Nanobody design against Wolbachia RuvC

This site asks a binder to cover aromatic and aliphatic side chains while also accommodating serines, lysines and exposed backbone, spread across several helices and the chain's C-terminal tail. The target is the crossover junction endodeoxyribonuclease RuvC from Wolbachia pipientis wMel, and the binder is a 125-residue nanobody. Every complex here is a computed model, and every binding outcome is a prediction, not a measurement.

Target sequence: MVKIIGLDPGISKTGWAIISLNEKNNIEFLGGGTISTDGKLGTGERLHIIFEQLKKVISLYSPNEAAVEKIFVNKNPKSSLTLGYARGVVILALKITKLTMNEYDANYVKKSITGNGHADKDQIIFMVKQIVKNLSIKCHHVADALAVAICHAYTKGSCFVE

Starting nanobody: QVQLQESGGGTVQPGGSLKLSCSAAPETSVILLSMGWFRQAPGQEREFVAGIQLGGGKAYYADSVKGRFTISRDNAMNAVYLQMNSVKAEDTAVYYCAAKVVTIGGRIRLIKEYWGQGTQVTVSS

Structure prediction before any mutation:
């Protein structure tokens, strides 16, 4: 049994989801949520909140592996920079808790979930709900975190050697 | 369901090169996750040779072929290739293409494995 944490970094909301993958490659949802920071707080305090809360999540669920989407730097420098801050804190938390970070292209994540590398957010939520029964999620951040975790599970389960 | 077709097998001298191809014809209801090559010599168990993740292009090799064989992919053609260099007598085997897939939709999602018919590679002087 392998436990995977999927992560969707963001300074205002960081999504996380924990799944398990058994020997038959069945996926089970263990938990998910968001780490929110108040925009009125200074950047340092917001990043501190993300770091500490993520460590608590990792401590609670004890995942074996971590998965994050690869980023593209967009034309908006400020949004790229704040995404970079949040992502940097996530990388640090994973390193301190001794988890290897596995990165996946956004198109590959979408294709592994829906069969369409250009699927929209609603299609991702719909397909994630089909994969994980009795899941009550409406937050795109949790859905994105769960999608990359499932993508990693599929990639790991598709390996021909143990 | 996925149909796999190998090609490129034949006879090659020790130290020579040979390139195997495998094309996949998946139904629209499946997602190809990875493809790879296995081989089986007479009287031996089937053994892993090389595999590649189709989404990221990450390749894996058995120790016995590392540095001599290279697996590559063409996602547009749903194909993978095995470039066999510096071949040895012990590389003589039937080479099988394999694919791992997952189905789109449905209540239970399992990773399934499909196999080709095999192509003979013979290394002889």
């Amino acid at each position: 049994m392998v436990k995977i944490i999927g992560l969707d970094p963001g300074i205002s909301k960081t999504g996380w989801a924990i799944i398990s993958l058994n020997e038959k490659n069945n996926i089970e949802f263990l938990g998910g949520g968001t780490i929110s920071t108040d925009g009125k707080l200074g950047t340092g305090e917001r990043l501190h909140i993300i770091f500490e809360q993520l460590k608590k999540v990792i401590s609670l669920y004890s995942p074996n592996e971590a998965a994050v989407e690869k980023i593209f730097v967009n034309k908006n420098p400020k949004s790229s920079l704040t995404l970079g801050y949040a992502r940097g804190v996530v990388i640090l938390a994973l390193k301190i808790t001794k988890l290897t970070m596995n990165e996946y292209d956004a198109n590959y994540v979408k294709k592994s979930i829906t069969g369409n590398g250009h699927a929209d957010k609603d299609q991702i939520i719909f397909m994630v709900k089909q994969i994980v029964k009795n899941l009550s999620i409406k937050c795109h951040h949790v859905a994105d975190a769960l999608a990359v975790a499932i993508c990693h599970a599929y990639t790991k389960g598709s390996c021909f050697v143990e | 369901q996925v149909q796999l077709q190998e090609s490129g097998g034949g006879t090659v001298q020790p130290g020579g090169s040979l390139k195997l191809s495998c094309s996949a014809a998946p139904e629209t209801s499946v997602i190809l996750l990875s493809m790879g090559w296995f081989r089986q010599a007479p009287g031996q168990e089937r053994e892993f040779v090389a595999g590649i993740q189709l989404g990221g292009g990450k390749a894996y090799y058995a120790d016995s072929v590392k540095g001599r064989f290279t697996i590559s992919r063409d996602n547009a053609m749903n194909a993978v290739y095995l470039q066999m260099n510096s071949v040895k007598a012990e590389d003589t085997a039937v080479y099988y293409c394999a694919a791992k897939v997952v189905t789109i939709g449905g209540r239970i999602r399992l990773i399934k494995e499909y196999w080709g018919q095999g192509t003979q590679v013979t290394v002889s002087s």

Numbering is sequential along each chain and follows no antibody scheme. Swaps are always in the binder. Each variant is built on and compared with the reference, the best design so far, which is initially the starting nanobody.

Variant 1. I31K replaces a CDR1 isoleucine that rests against target S112. Set against the reference, the variant is predicted to be a much weaker binder. No reliable pose emerges. A positive charge may be unwelcome so near target K111.

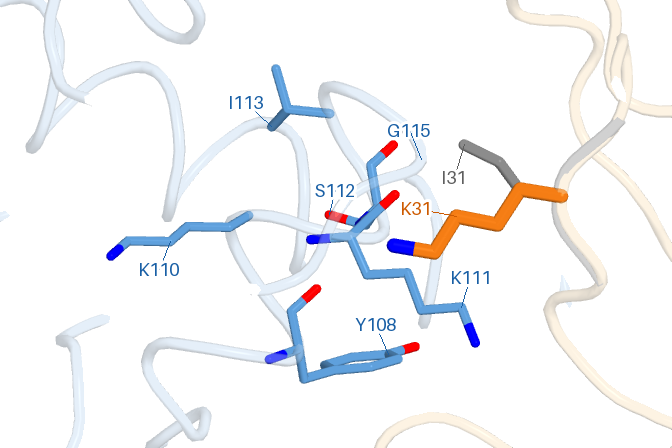
I31K overlaid on the earlier pose near target K111 and S112, with the old side chain gray, the new one orange and target residues blue. These views use one predicted model apiece and draw its polar contacts as dashes; a bond that most other predictions lack is treated as absent in the text.

Variant 2. G36L adds a side chain to a CDR1 glycine that only grazes target F160. Predicted binding is far weaker than the reference's, and the model settles on no convincing complex. Leucine probably fills space that the target's ring needs.

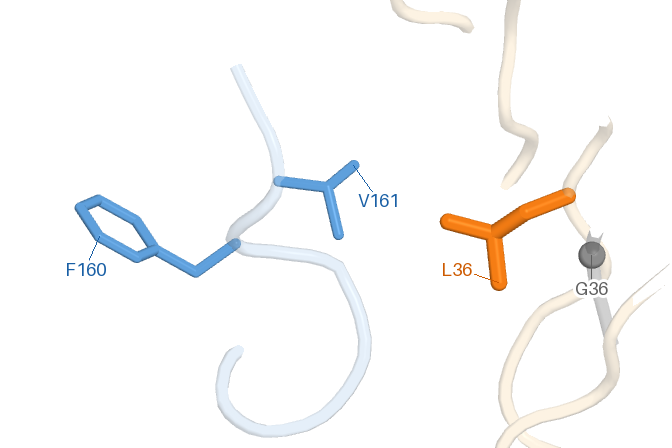
G36L beside target F160 and V161.

Variant 3. G36P changes the same glycine, while R109W replaces a CDR3 arginine that hydrogen-bonds to the backbone of target I113 and lies against I131. In short, the prediction is much worse, with no dependable pose. Proline could distort the binder's backbone and tryptophan could forfeit the hydrogen bond, but their effects cannot be separated.

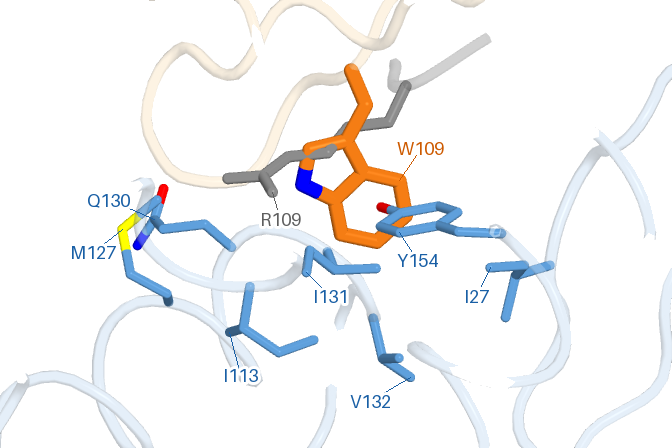
R109W overlaid on the earlier pose near target I113, I131 and Y154.

Variant 4. G55H replaces a CDR2 glycine at the fringe of target D105 and Y108. The variant is a better predicted binder and becomes the reference. H55 now lies against target Y108, plausibly covering surface that glycine leaves bare. Binder Q53 also trades contact with target T155 for a hydrogen bond to S158, and binder K100 gains one to the target's G157 backbone.

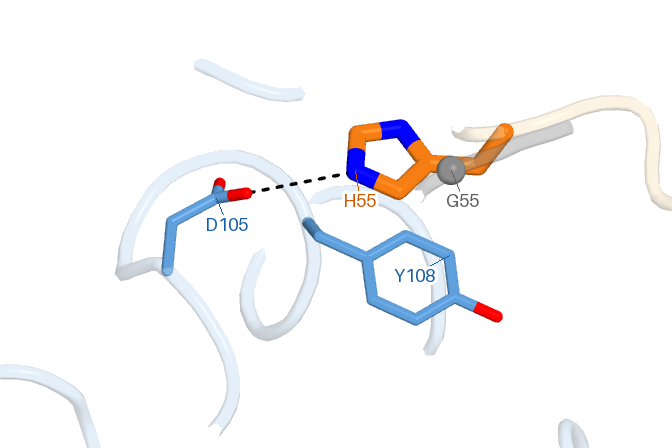
G55H beside target D105 and Y108.

Variant 5. S34R replaces a CDR1 serine that touches target S158 and hydrogen-bonds to its backbone. Modelled binding is sharply diminished, and no trustworthy pose remains. Arginine is probably too long for a position so close to the target's main chain.

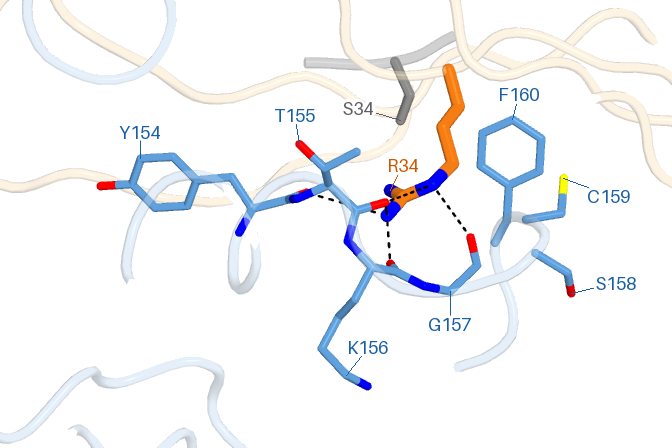
S34R near target S158, C159 and F160.

Variant 6. Y60L replaces a CDR2 tyrosine that contacts target C159 and V161 and hydrogen-bonds to the F160 backbone. The binder is now expected to bind less readily. Leucine keeps only the V161 contact, suggesting that the tail favors tyrosine's combination of ring and hydroxyl.

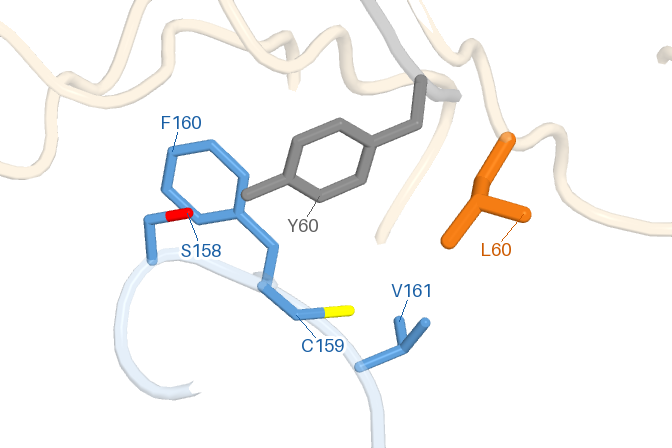
Y60L beside target C159, F160 and V161.

Variant 7. I31H replaces the isoleucine, which in this reference touches target S112 and G115. The variant is predicted to be an equivalent binder and is not kept. Histidine contacts target K111 and S112 and hydrogen-bonds to the latter. That bond may only repay the cost of taking a polar group out of water.

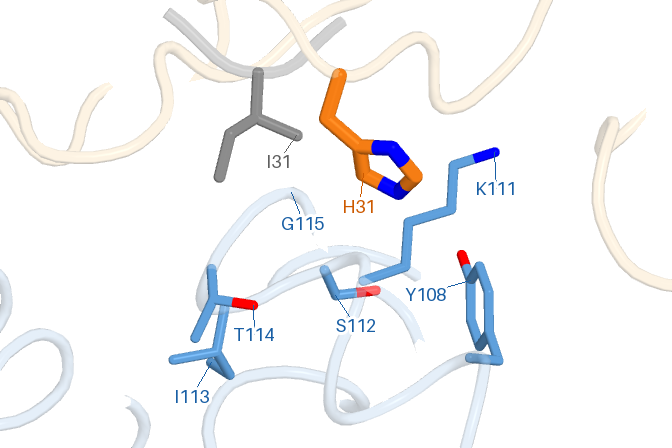
I31H near target K111, S112 and G115.

Variant 8. R107D and I111V both alter CDR3, where the arginine skims target Q130, I131 and K133, and the isoleucine contacts N25, Y154 and G157. Computed binding is on par with the reference, which stands. D107 only brushes target N26, and V111 keeps Y154 and G157. Both positions seem tolerant, although opposing effects could cancel.

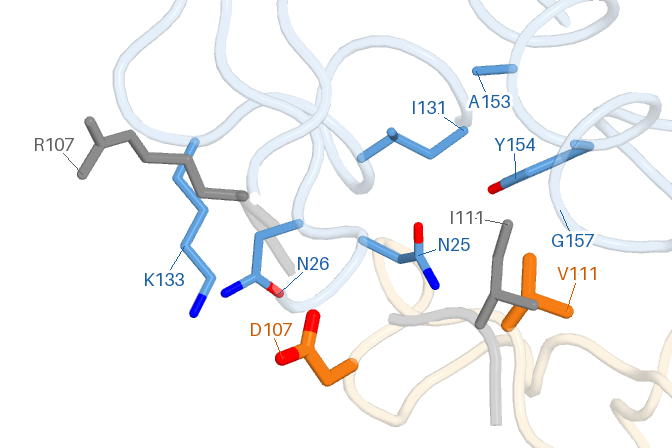
I111V and R107D near target N26, K133, Y154 and G157.

Variant 9. I108S replaces a CDR3 residue in marginal contact with target N26 and I27, while I111F enlarges the one touching N25, Y154 and G157. In a word, the prediction is neutral, and neither swap is kept. S108 hydrogen-bonds to the target backbone at N25 and I27, and F111 retains the same partners. Losses elsewhere may offset this: binder Q53 gives up its hydrogen bond to target S158, and binder R109 shifts from target I131 to N26.

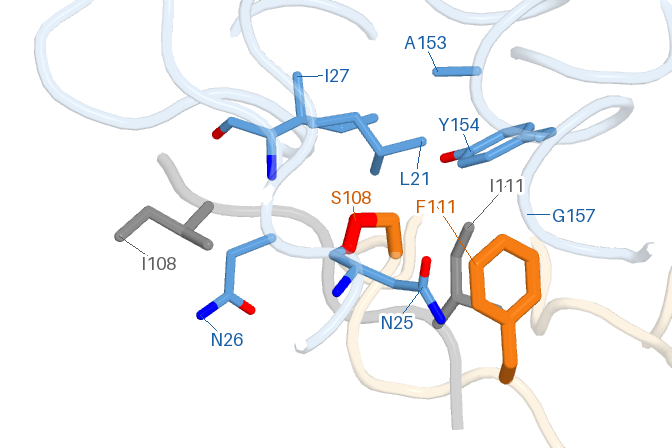
I111F and I108S near target N25, I27 and Y154.

Variant 10. S34W replaces the serine bonded to the target's S158 backbone, and R107S shortens the arginine skirting target Q130, I131 and K133. The variant is a far worse predicted binder, without a credible pose. Crowding at position 34 is the likelier cause, given the S34R result, but this pair does not isolate it.

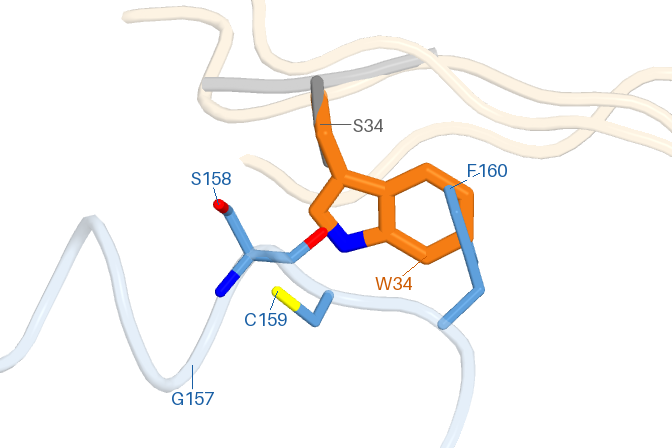
S34W overlaid on the earlier pose near target S158 and C159.

Variant 11. I31F puts an aromatic ring in place of the isoleucine touching target S112 and G115. Predicted binding is enhanced, and this becomes the reference. F31 spans target Y108, K111 and S112, and binder I104 picks up G115, although binder K100, R109 and I111 each lose an interaction. A broad nonpolar ring seems to suit the target's tyrosine and lysine stem better than a charge or histidine's smaller, polar ring.

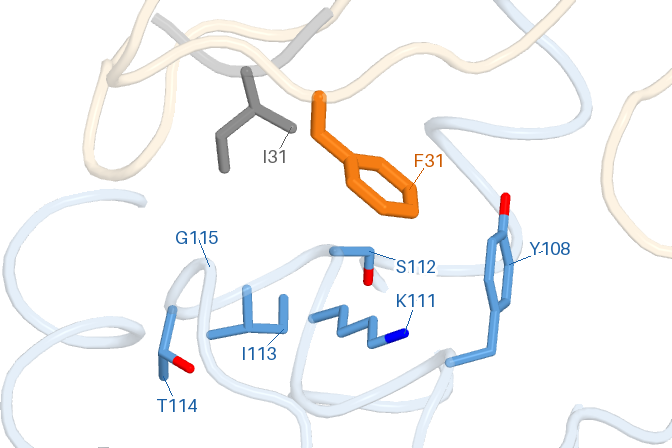
I31F beside target Y108, K111 and S112.

Variant 12. G36K replaces the glycine next to target F160, and R109K replaces an arginine that now only grazes target K24, N25 and N26. The binder is expected to bind far less readily, and its pose is unresolved. Lysine at 36 may crowd F160, as leucine appears to, though R109K could contribute.

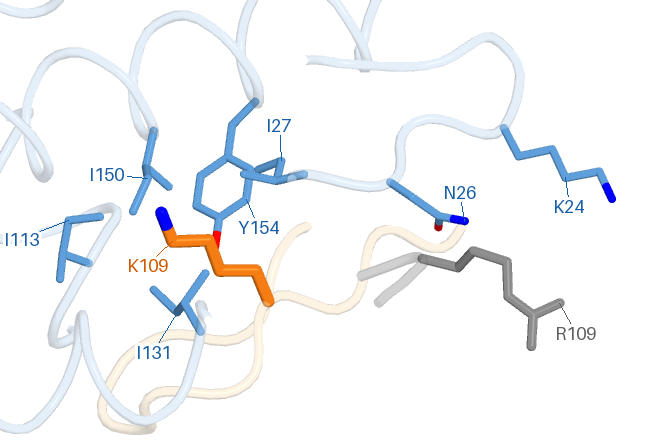
R109K overlaid on the earlier pose near target K24, N26 and I131.

Variant 13. H55S shrinks the CDR2 residue lying against target Y104 and Y108, while I104L reshapes a CDR3 residue touching T114 and G115. The variant is predicted to be a stronger binder and becomes the reference. S55 keeps both tyrosines, whereas L104 only skims the target. Binder R109 regains target I131 and the I113 backbone bond, and binder Q53 regains T155, while binder I111 loses G157. Better seating of the loops may explain the gain, but neither swap can be credited alone.

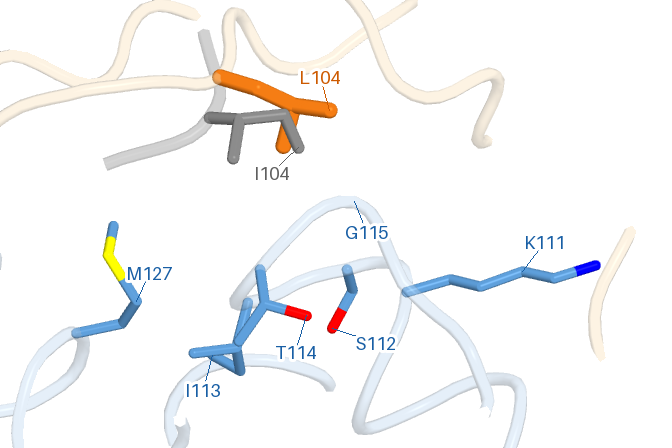
I104L near target K111, S112 and G115.

Variant 14. R109P removes an arginine that now hydrogen-bonds to the target's S112 and I113 backbone and to Y154, while contacting I131 and Y154. Predicted binding is far weaker than the reference's. Proline keeps those two nonpolar contacts but none of the hydrogen bonds. Losing this polar anchor is the likely cause, perhaps compounded by a stiffer loop.

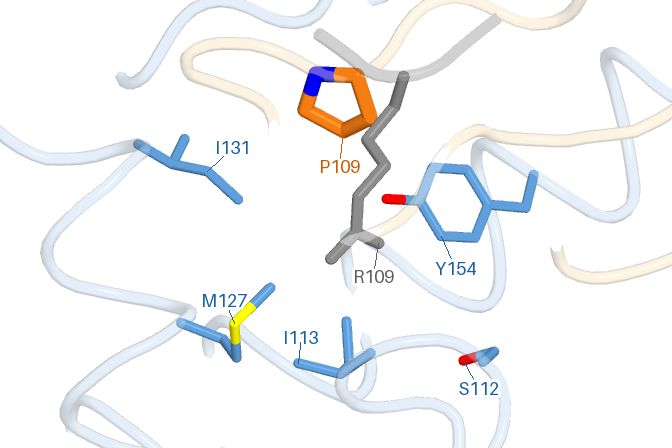
R109P near target S112, I113, I131 and Y154.

Variant 15. S55P replaces the serine against target Y104 and Y108, and V102L lengthens a CDR3 valine resting on Y154. In short, the prediction is much worse. Both keep their partners, with P55 adding target T155 and L102 adding S112, although binder R109 loses I131. These contacts do not explain so large a drop; strain from either swap is possible.

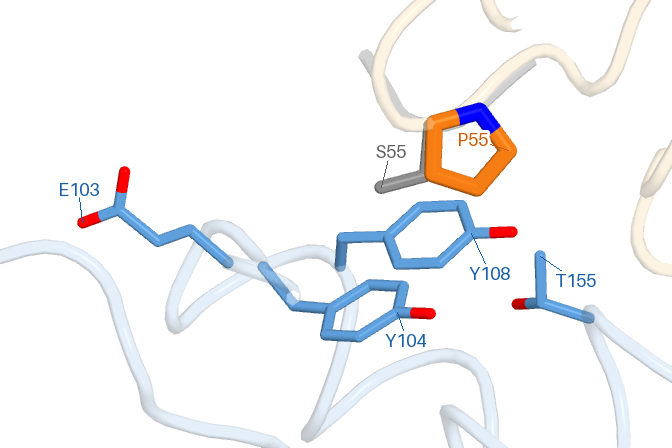
S55P beside target Y104, Y108 and T155.

Variant 16. L104P replaces a leucine that just reaches target K111, S112 and G115. The variant is a far worse predicted binder. P104 makes no stable contact, binder R109 loses its bond to the target's I113 backbone, and binder S55 and R107 each lose a contact. Proline probably reshapes CDR3, with effects well beyond its own position.

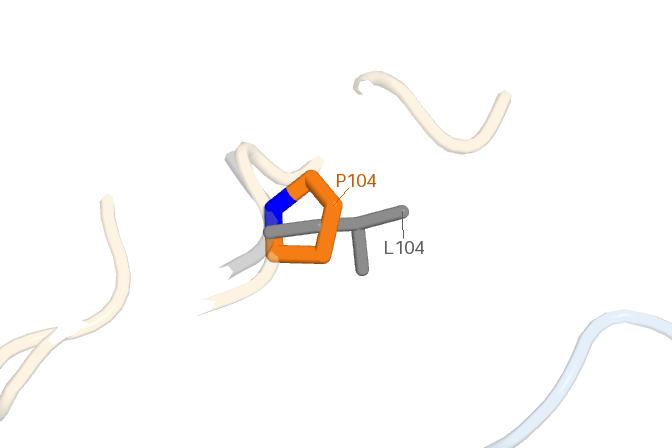
L104P with the old binder overlaid on the new pose and no target residue close enough to draw.

Variant 17. I111P replaces the isoleucine now resting on target Y154 alone. Modelled binding is greatly diminished. Proline keeps Y154 and adds G157, while contacts elsewhere are both gained and lost, so the contact pattern offers little explanation. Since valine and phenylalanine are tolerated in paired swaps, proline's constrained backbone and missing amide hydrogen are plausible causes.

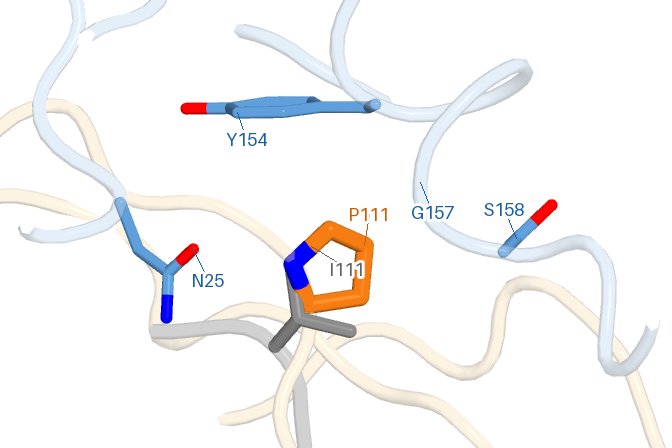
I111P beside target Y154 and G157.

Variant 18. L33Y enlarges a CDR1 leucine that sits against target Y154 and S158. The binder is expected to bind far less readily, and no reliable complex forms in the model. The space probably cannot hold a longer, rigid ring with a polar tip.

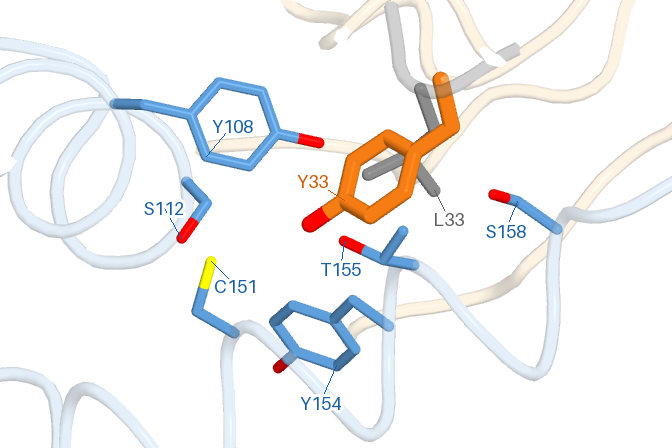
L33Y near target Y154, T155 and S158.

The best design overall is variant 13, carrying I31F, G55S and I104L relative to the start. It is predicted to bind far better than the starting nanobody, with moderate confidence in its interface.

Final nanobody: QVQLQESGGGTVQPGGSLKLSCSAAPETSVFLLSMGWFRQAPGQEREFVAGIQLSGGKAYYADSVKGRFTISRDNAMNAVYLQMNSVKAEDTAVYYCAAKVVTLGGRIRLIKEYWGQGTQVTVSS

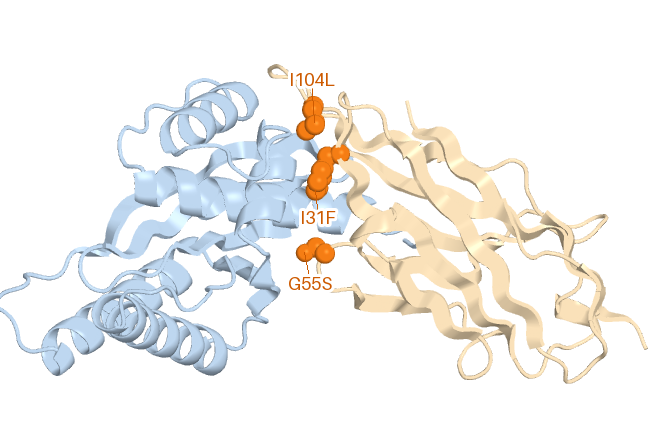
The final complex, with the target pale blue, the binder pale orange and side chains that differ from the start as orange spheres.

The predictions favor a binder that encloses the target's tail. Binder F38, F48, A98, K100 and E113 surround target F160, while binder S34, Y60 and K100 hydrogen-bond to the tail's backbone. Keep serine at 34, glycine at 36 and tyrosine at 60. Binder L33, V102 and I111 supply aliphatic contact with target Y154, and R109 anchors CDR3 through hydrogen bonds to that tyrosine and the target's S112 and I113 backbone.

Along the helix bearing target Y108, the models prefer a nonpolar aromatic at binder position 31. At 55, histidine improves on glycine, and serine does better still when paired with L104. Binder positions 107, 108 and 111 appear to allow some variation. The predictions argue against lysine at 31, added bulk at 33, 34 or 36, and proline at 104, 109 or 111, with proline at 36 and 55 also suspect. Extra contacts or hydrogen bonds alone do not reliably improve predicted binding.